User: The target is a lipocalin/cytosolic fatty-acid binding domain-containing protein from Brachionus.

Target sequence: MASELLGTWILEQSENINEYFKQLGMAANRRKVAVTIKPSVVISKSDDDLWCIAIDMKSKGTETVFRVGNEVDSSNELKYVFDIRFYFDSRKRCRSVFHFENPNKLIQKMHFIDTEESQVIIREITTDGNLLETMEMNGVQATRLFKRA

Starting antibody Fv, numbered sequentially along each chain: VH: DVQLQESGPSLVKPSQTLSLTCSVTGDSVTKNRWSWIRKFPGNRLEYMGYVKEDGNLYYNPSLKSRISITRDTSKNQYYLDLNSVTTEDTATYYCANGGGRYWGQGTLVTVSA VL: DIVLTQSPATLSVTPGNSVSLSCRASQSVYFGLHWYQQKSHESPRLLIKYAKTLLSGIPSRFSGSGSGTDFTLSINSVETEDFGMYFCQQLYKNPPTFGGGTKLEIK

All structures and outcomes here are computed predictions, not measurements.

The first variant combines VH Lys31→Ser, where lysine makes no stable contact, with VL Asn94→His, where asparagine rests against target Thr127. What happens?

Expert: It is predicted to bind more tightly and becomes the parent. His94 still meets Thr127 and Ser31 makes no lasting contact, so the contacts neither explain the gain nor single out a mutation.

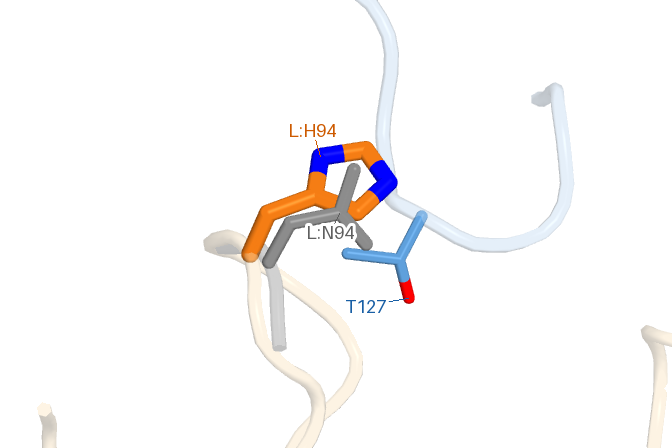
VL Asn94→His beside target Thr127, with the old side chain gray, the new one orange and target residues blue. Each close-up shows one of several predicted models, with close polar atoms joined by dashes; only those that persist from model to model count as bonds in the text.

User: VL Lys93 only grazes target Thr127. What about Lys93→Arg?

Expert: It scores level with the parent and is not kept. Arg93 lies near the target's like-charged Lys105, apparently at little cost.

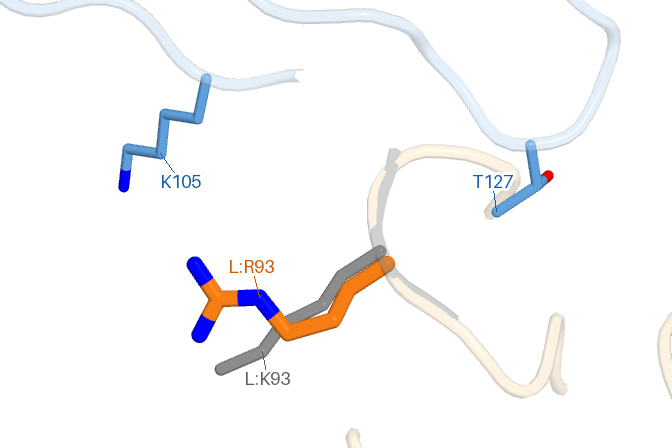
VL Lys93→Arg with target Lys105 and Thr127.

User: VH Gly98 brushes target Asp128, and VL Pro96 sits against Thr127. How do Gly98→Phe and Pro96→Asp fare together?

Expert: The variant is far less likely to bind, by the model, and has no reliable placement. Phenylalanine may crowd the target loop, or aspartate may repel Asp128; their effects cannot be separated.

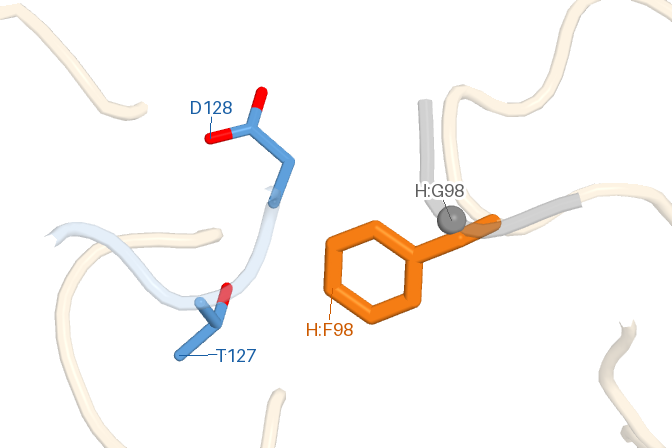
VH Gly98→Phe with target Thr127 and Asp128.

User: And VH Arg33→His with VH Gly99→Ala? Arg33 forms a salt bridge with target Glu4, hydrogen-bonds to Thr127's backbone and leans on Asp128, which Gly99 skims.

Expert: That pair scores far below the parent, with no trustworthy structure. Shorter, mostly neutral histidine probably cannot replace arginine's reach and charge, though Ala99 may share the blame.

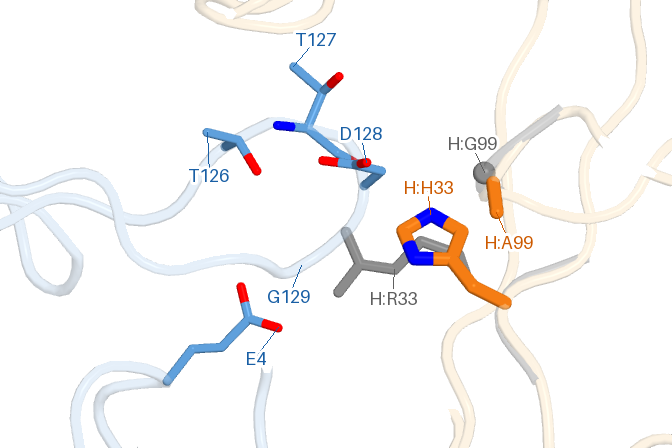
VH Arg33→His and Gly99→Ala, overlaid on the parent's pose, near target Glu4, Thr127 and Asp128.

User: VL Tyr30 lies against target Leu132, Thr134 and Gln141. What does Tyr30→Met do?

Expert: It is predicted to be harmless but no improvement, so tyrosine stays. Met30 retains Leu132 and Thr134 while losing Gln141, suggesting that nonpolar packing here needs no ring.

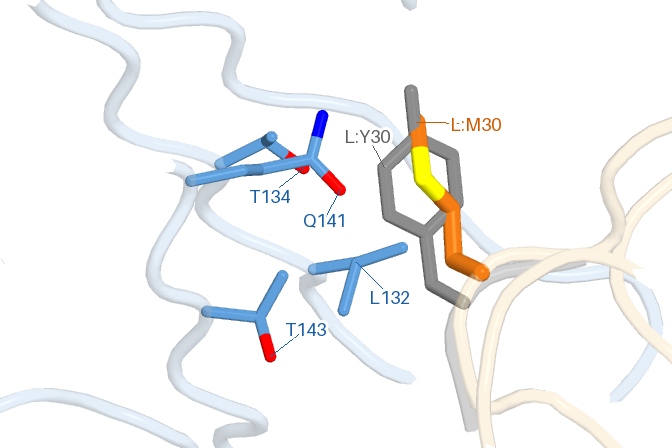
VL Tyr30→Met with target Leu132, Thr134 and Gln141.

User: And VL Tyr30→Trp, at that same patch?

Expert: Predicted binding is much weaker, and the complex's arrangement becomes uncertain. The broad, rigid indole may not fit where tyrosine and flexible methionine do.

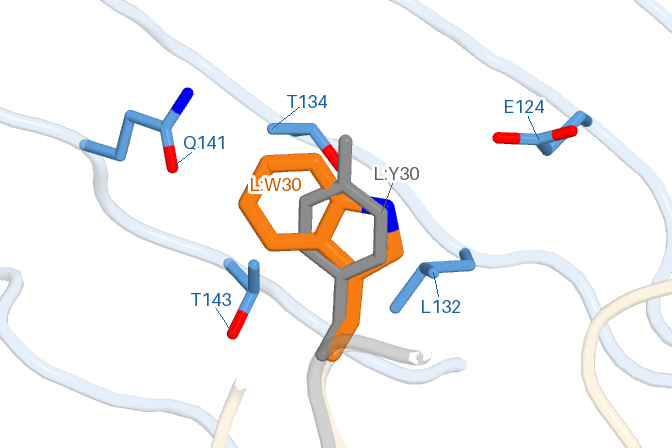
VL Tyr30→Trp with target Leu132, Thr134 and Gln141.

User: What about VL Pro96→Tyr, replacing the proline against target Thr127?

Expert: This is predicted to be very harmful, leaving no dependable pose. Since the aspartate variant also fares badly, proline's compact shape or its restraint on CDR-L3 may matter.

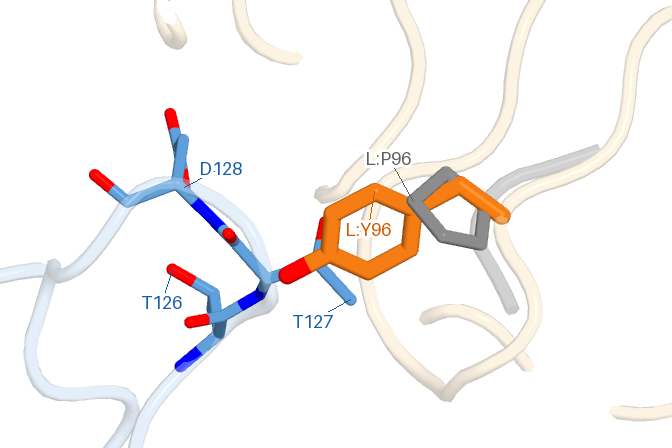
VL Pro96→Tyr, overlaid on the parent's pose, near target Thr126, Thr127 and Asp128.

User: Next is VH Gly98→Ala with VL Leu91→Val. Gly98 hardly reaches target Asp128; Leu91 packs against it and hydrogen-bonds to Thr127 through its backbone.

Expert: The variant scores above the parent and replaces it. Ala98 now nestles against Asp128, while Val91 keeps leucine's contacts. The added methyl at 98 may fill a small gap, but neither mutation is tested alone here.

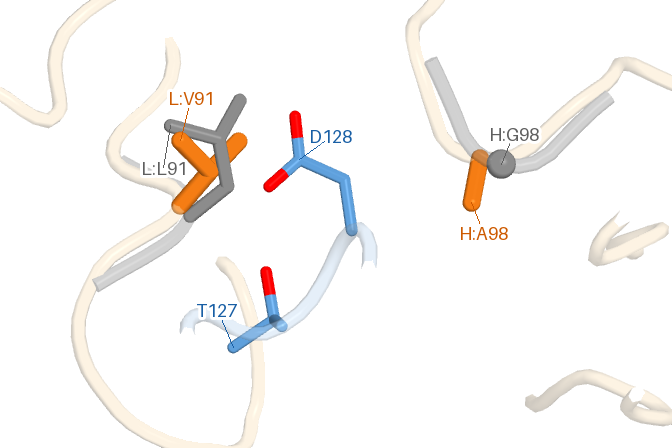
VL Leu91→Val and VH Gly98→Ala with target Thr127 and Asp128.

User: How about VL Tyr50→His with VL Tyr92→Phe? Tyr50 hydrogen-bonds to target Gln13, Thr126, Asp128 and Asn130 and presses on Asp128 and Leu145. Tyr92 hydrogen-bonds to Glu124 and lies against it and Leu132.

Expert: The variant is predicted to bind much more weakly. His50 loses the Thr126 bond and Asp128 packing, Phe92 loses the Glu124 bond, and VH Arg33 stops packing against Asp128. Both tyrosine hydroxyls are gone, and either loss could matter.

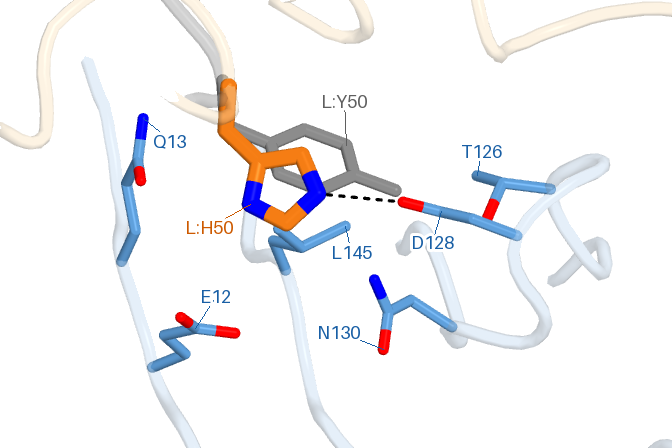
VL Tyr50→His with target Thr126, Asp128 and Asn130.

User: VL Gly32 has no consistent contact with the target. What comes of Gly32→Leu?

Expert: It is predicted to be helpful and joins the parent. Leu32 meets target Leu132 and Leu145, probably filling a hydrophobic space that glycine leaves empty. VL Tyr50 also trades its Thr126 bond for packing against Glu12, and VL Ser67 gains a hydrogen bond to Glu15.

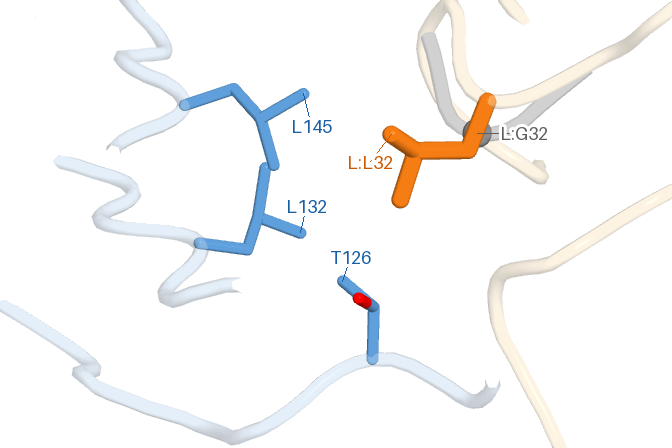
VL Gly32→Leu with target Thr126, Leu132 and Leu145.

User: VL Tyr50 now touches target Glu12 and Leu145 and hydrogen-bonds to Gln13, Asp128 and Asn130. What about Tyr50→Gly?

Expert: The model makes binding far less likely. Gly50 keeps only the backbone bond to Gln13, and VL Phe31, Thr53 and Ser67 lose contacts with target Ser14, Gln13 and Glu15, respectively. Tyrosine seems to tie the target's strands and loop together across the interface.

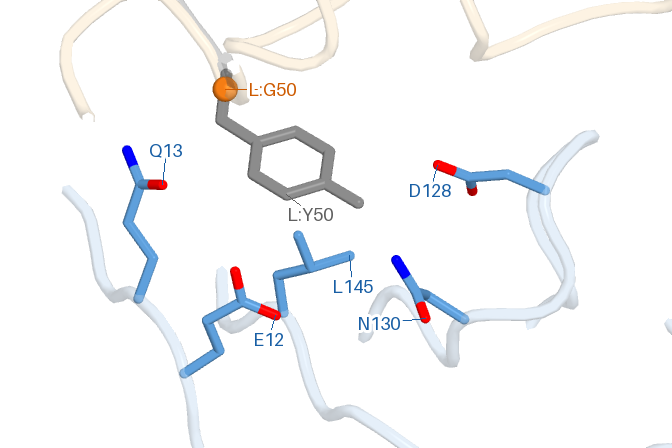
VL Tyr50→Gly with target Glu12, Gln13, Asp128, Asn130 and Leu145.

User: VL Phe31 covers target Gln13, Ser14, Glu15 and Leu145. How does Phe31→Arg do?

Expert: It falls far below the parent. Arg31 gains a salt bridge to Glu15 and hydrogen bonds to Gln13 and Thr143, but leaves Ser14 and Leu145. VL Tyr50 also loses its Glu12 packing and Gln13 bond. The new polar contacts apparently cannot make up for a flat, nonpolar ring.

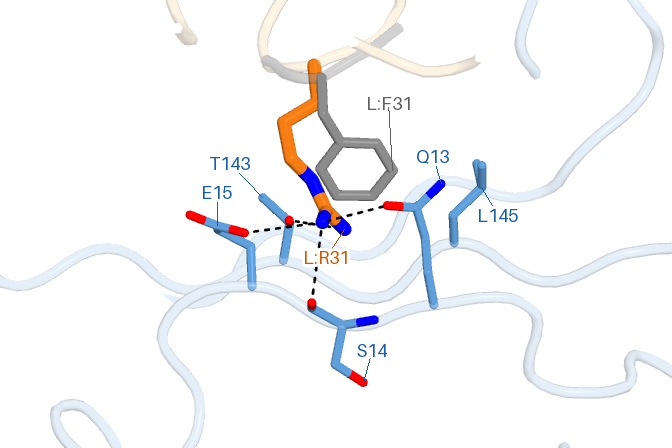
VL Phe31→Arg with target Gln13, Glu15, Thr143 and Leu145.

User: And VL Tyr30→Phe with VL Lys93→His? Tyr30 now rests on target Leu132, Thr134 and Thr143, while Lys93 grazes Thr127.

Expert: Together they are predicted to be harmful and are dropped. Phe30 keeps that packing and adds Gln141, and His93 still only skims Thr127, so the contacts do not explain the decline.

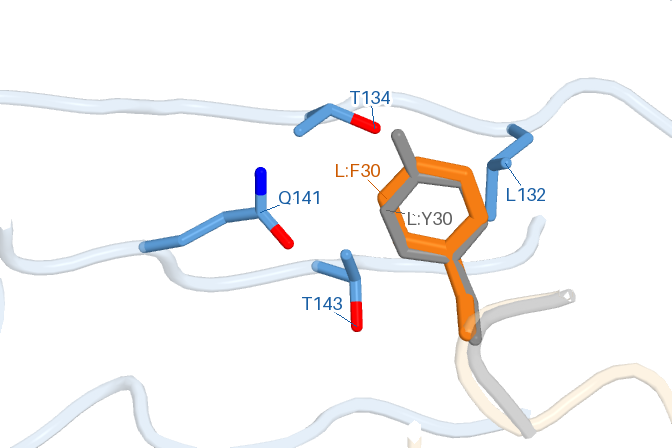
VL Tyr30→Phe with target Leu132, Thr134, Gln141 and Thr143.

User: VL Val91 bonds to target Thr127 through its backbone and touches Asp128. What about Val91→Leu, restoring the starting residue?

Expert: It is predicted to bind more tightly and is kept. The contacts are unchanged, so the reason is unclear. This hints that VH Ala98 supplies the earlier paired gain, although VL Leu32 has since changed the surroundings.

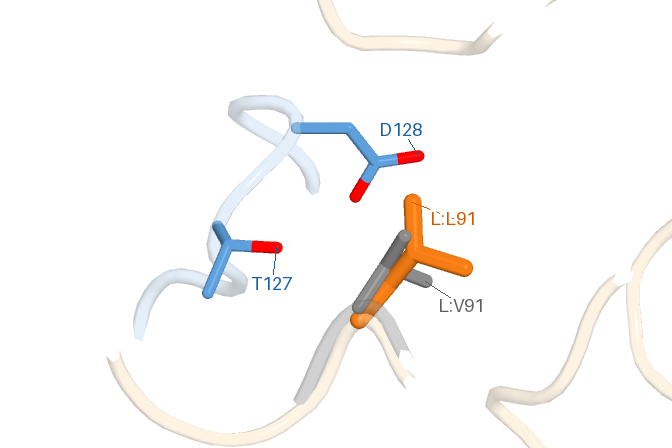
VL Val91→Leu with target Thr127 and Asp128.

User: Which design is best overall, and what does this target want?

Expert: That last variant scores far above the start, with a confidently predicted interface. It carries VH Lys31→Ser and Gly98→Ala, plus VL Gly32→Leu and Asn94→His.

Its sequence: VH: DVQLQESGPSLVKPSQTLSLTCSVTGDSVTSNRWSWIRKFPGNRLEYMGYVKEDGNLYYNPSLKSRISITRDTSKNQYYLDLNSVTTEDTATYYCANAGGRYWGQGTLVTVSA VL: DIVLTQSPATLSVTPGNSVSLSCRASQSVYFLLHWYQQKSHESPRLLIKYAKTLLSGIPSRFSGSGSGTDFTLSINSVETEDFGMYFCQQLYKHPPTFGGGTKLEIK

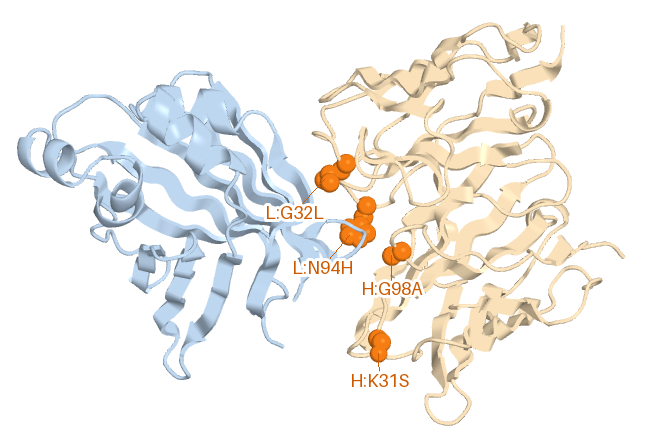
The final complex, with the target pale blue, the binder pale orange and side chains that differ from the start as orange spheres.

The predictions favor nonpolar cover over target Leu132 and Leu145: phenylalanine at VL 31, leucine at VL 32, and tyrosine or methionine at VL 30. VL Tyr50 supplies both packing and hydrogen bonds, and VL Tyr92 bonds to Glu124, though its role is not isolated.

Around target Thr127 and Asp128, they favor VL Leu91 with its backbone bonds, compact VL Pro96 and small VH Ala98. Positive side chains meet the target's glutamates: VH Arg33 and Lys52 at Glu4, VL Lys49 at Glu12, and VL Lys52 at Glu15.

They argue against tryptophan at VL 30, arginine at VL 31, glycine at VL 50 and tyrosine at VL 96. Paired mutations also caution, less conclusively, against bulk or negative charge beside Asp128 and against replacing VH Arg33.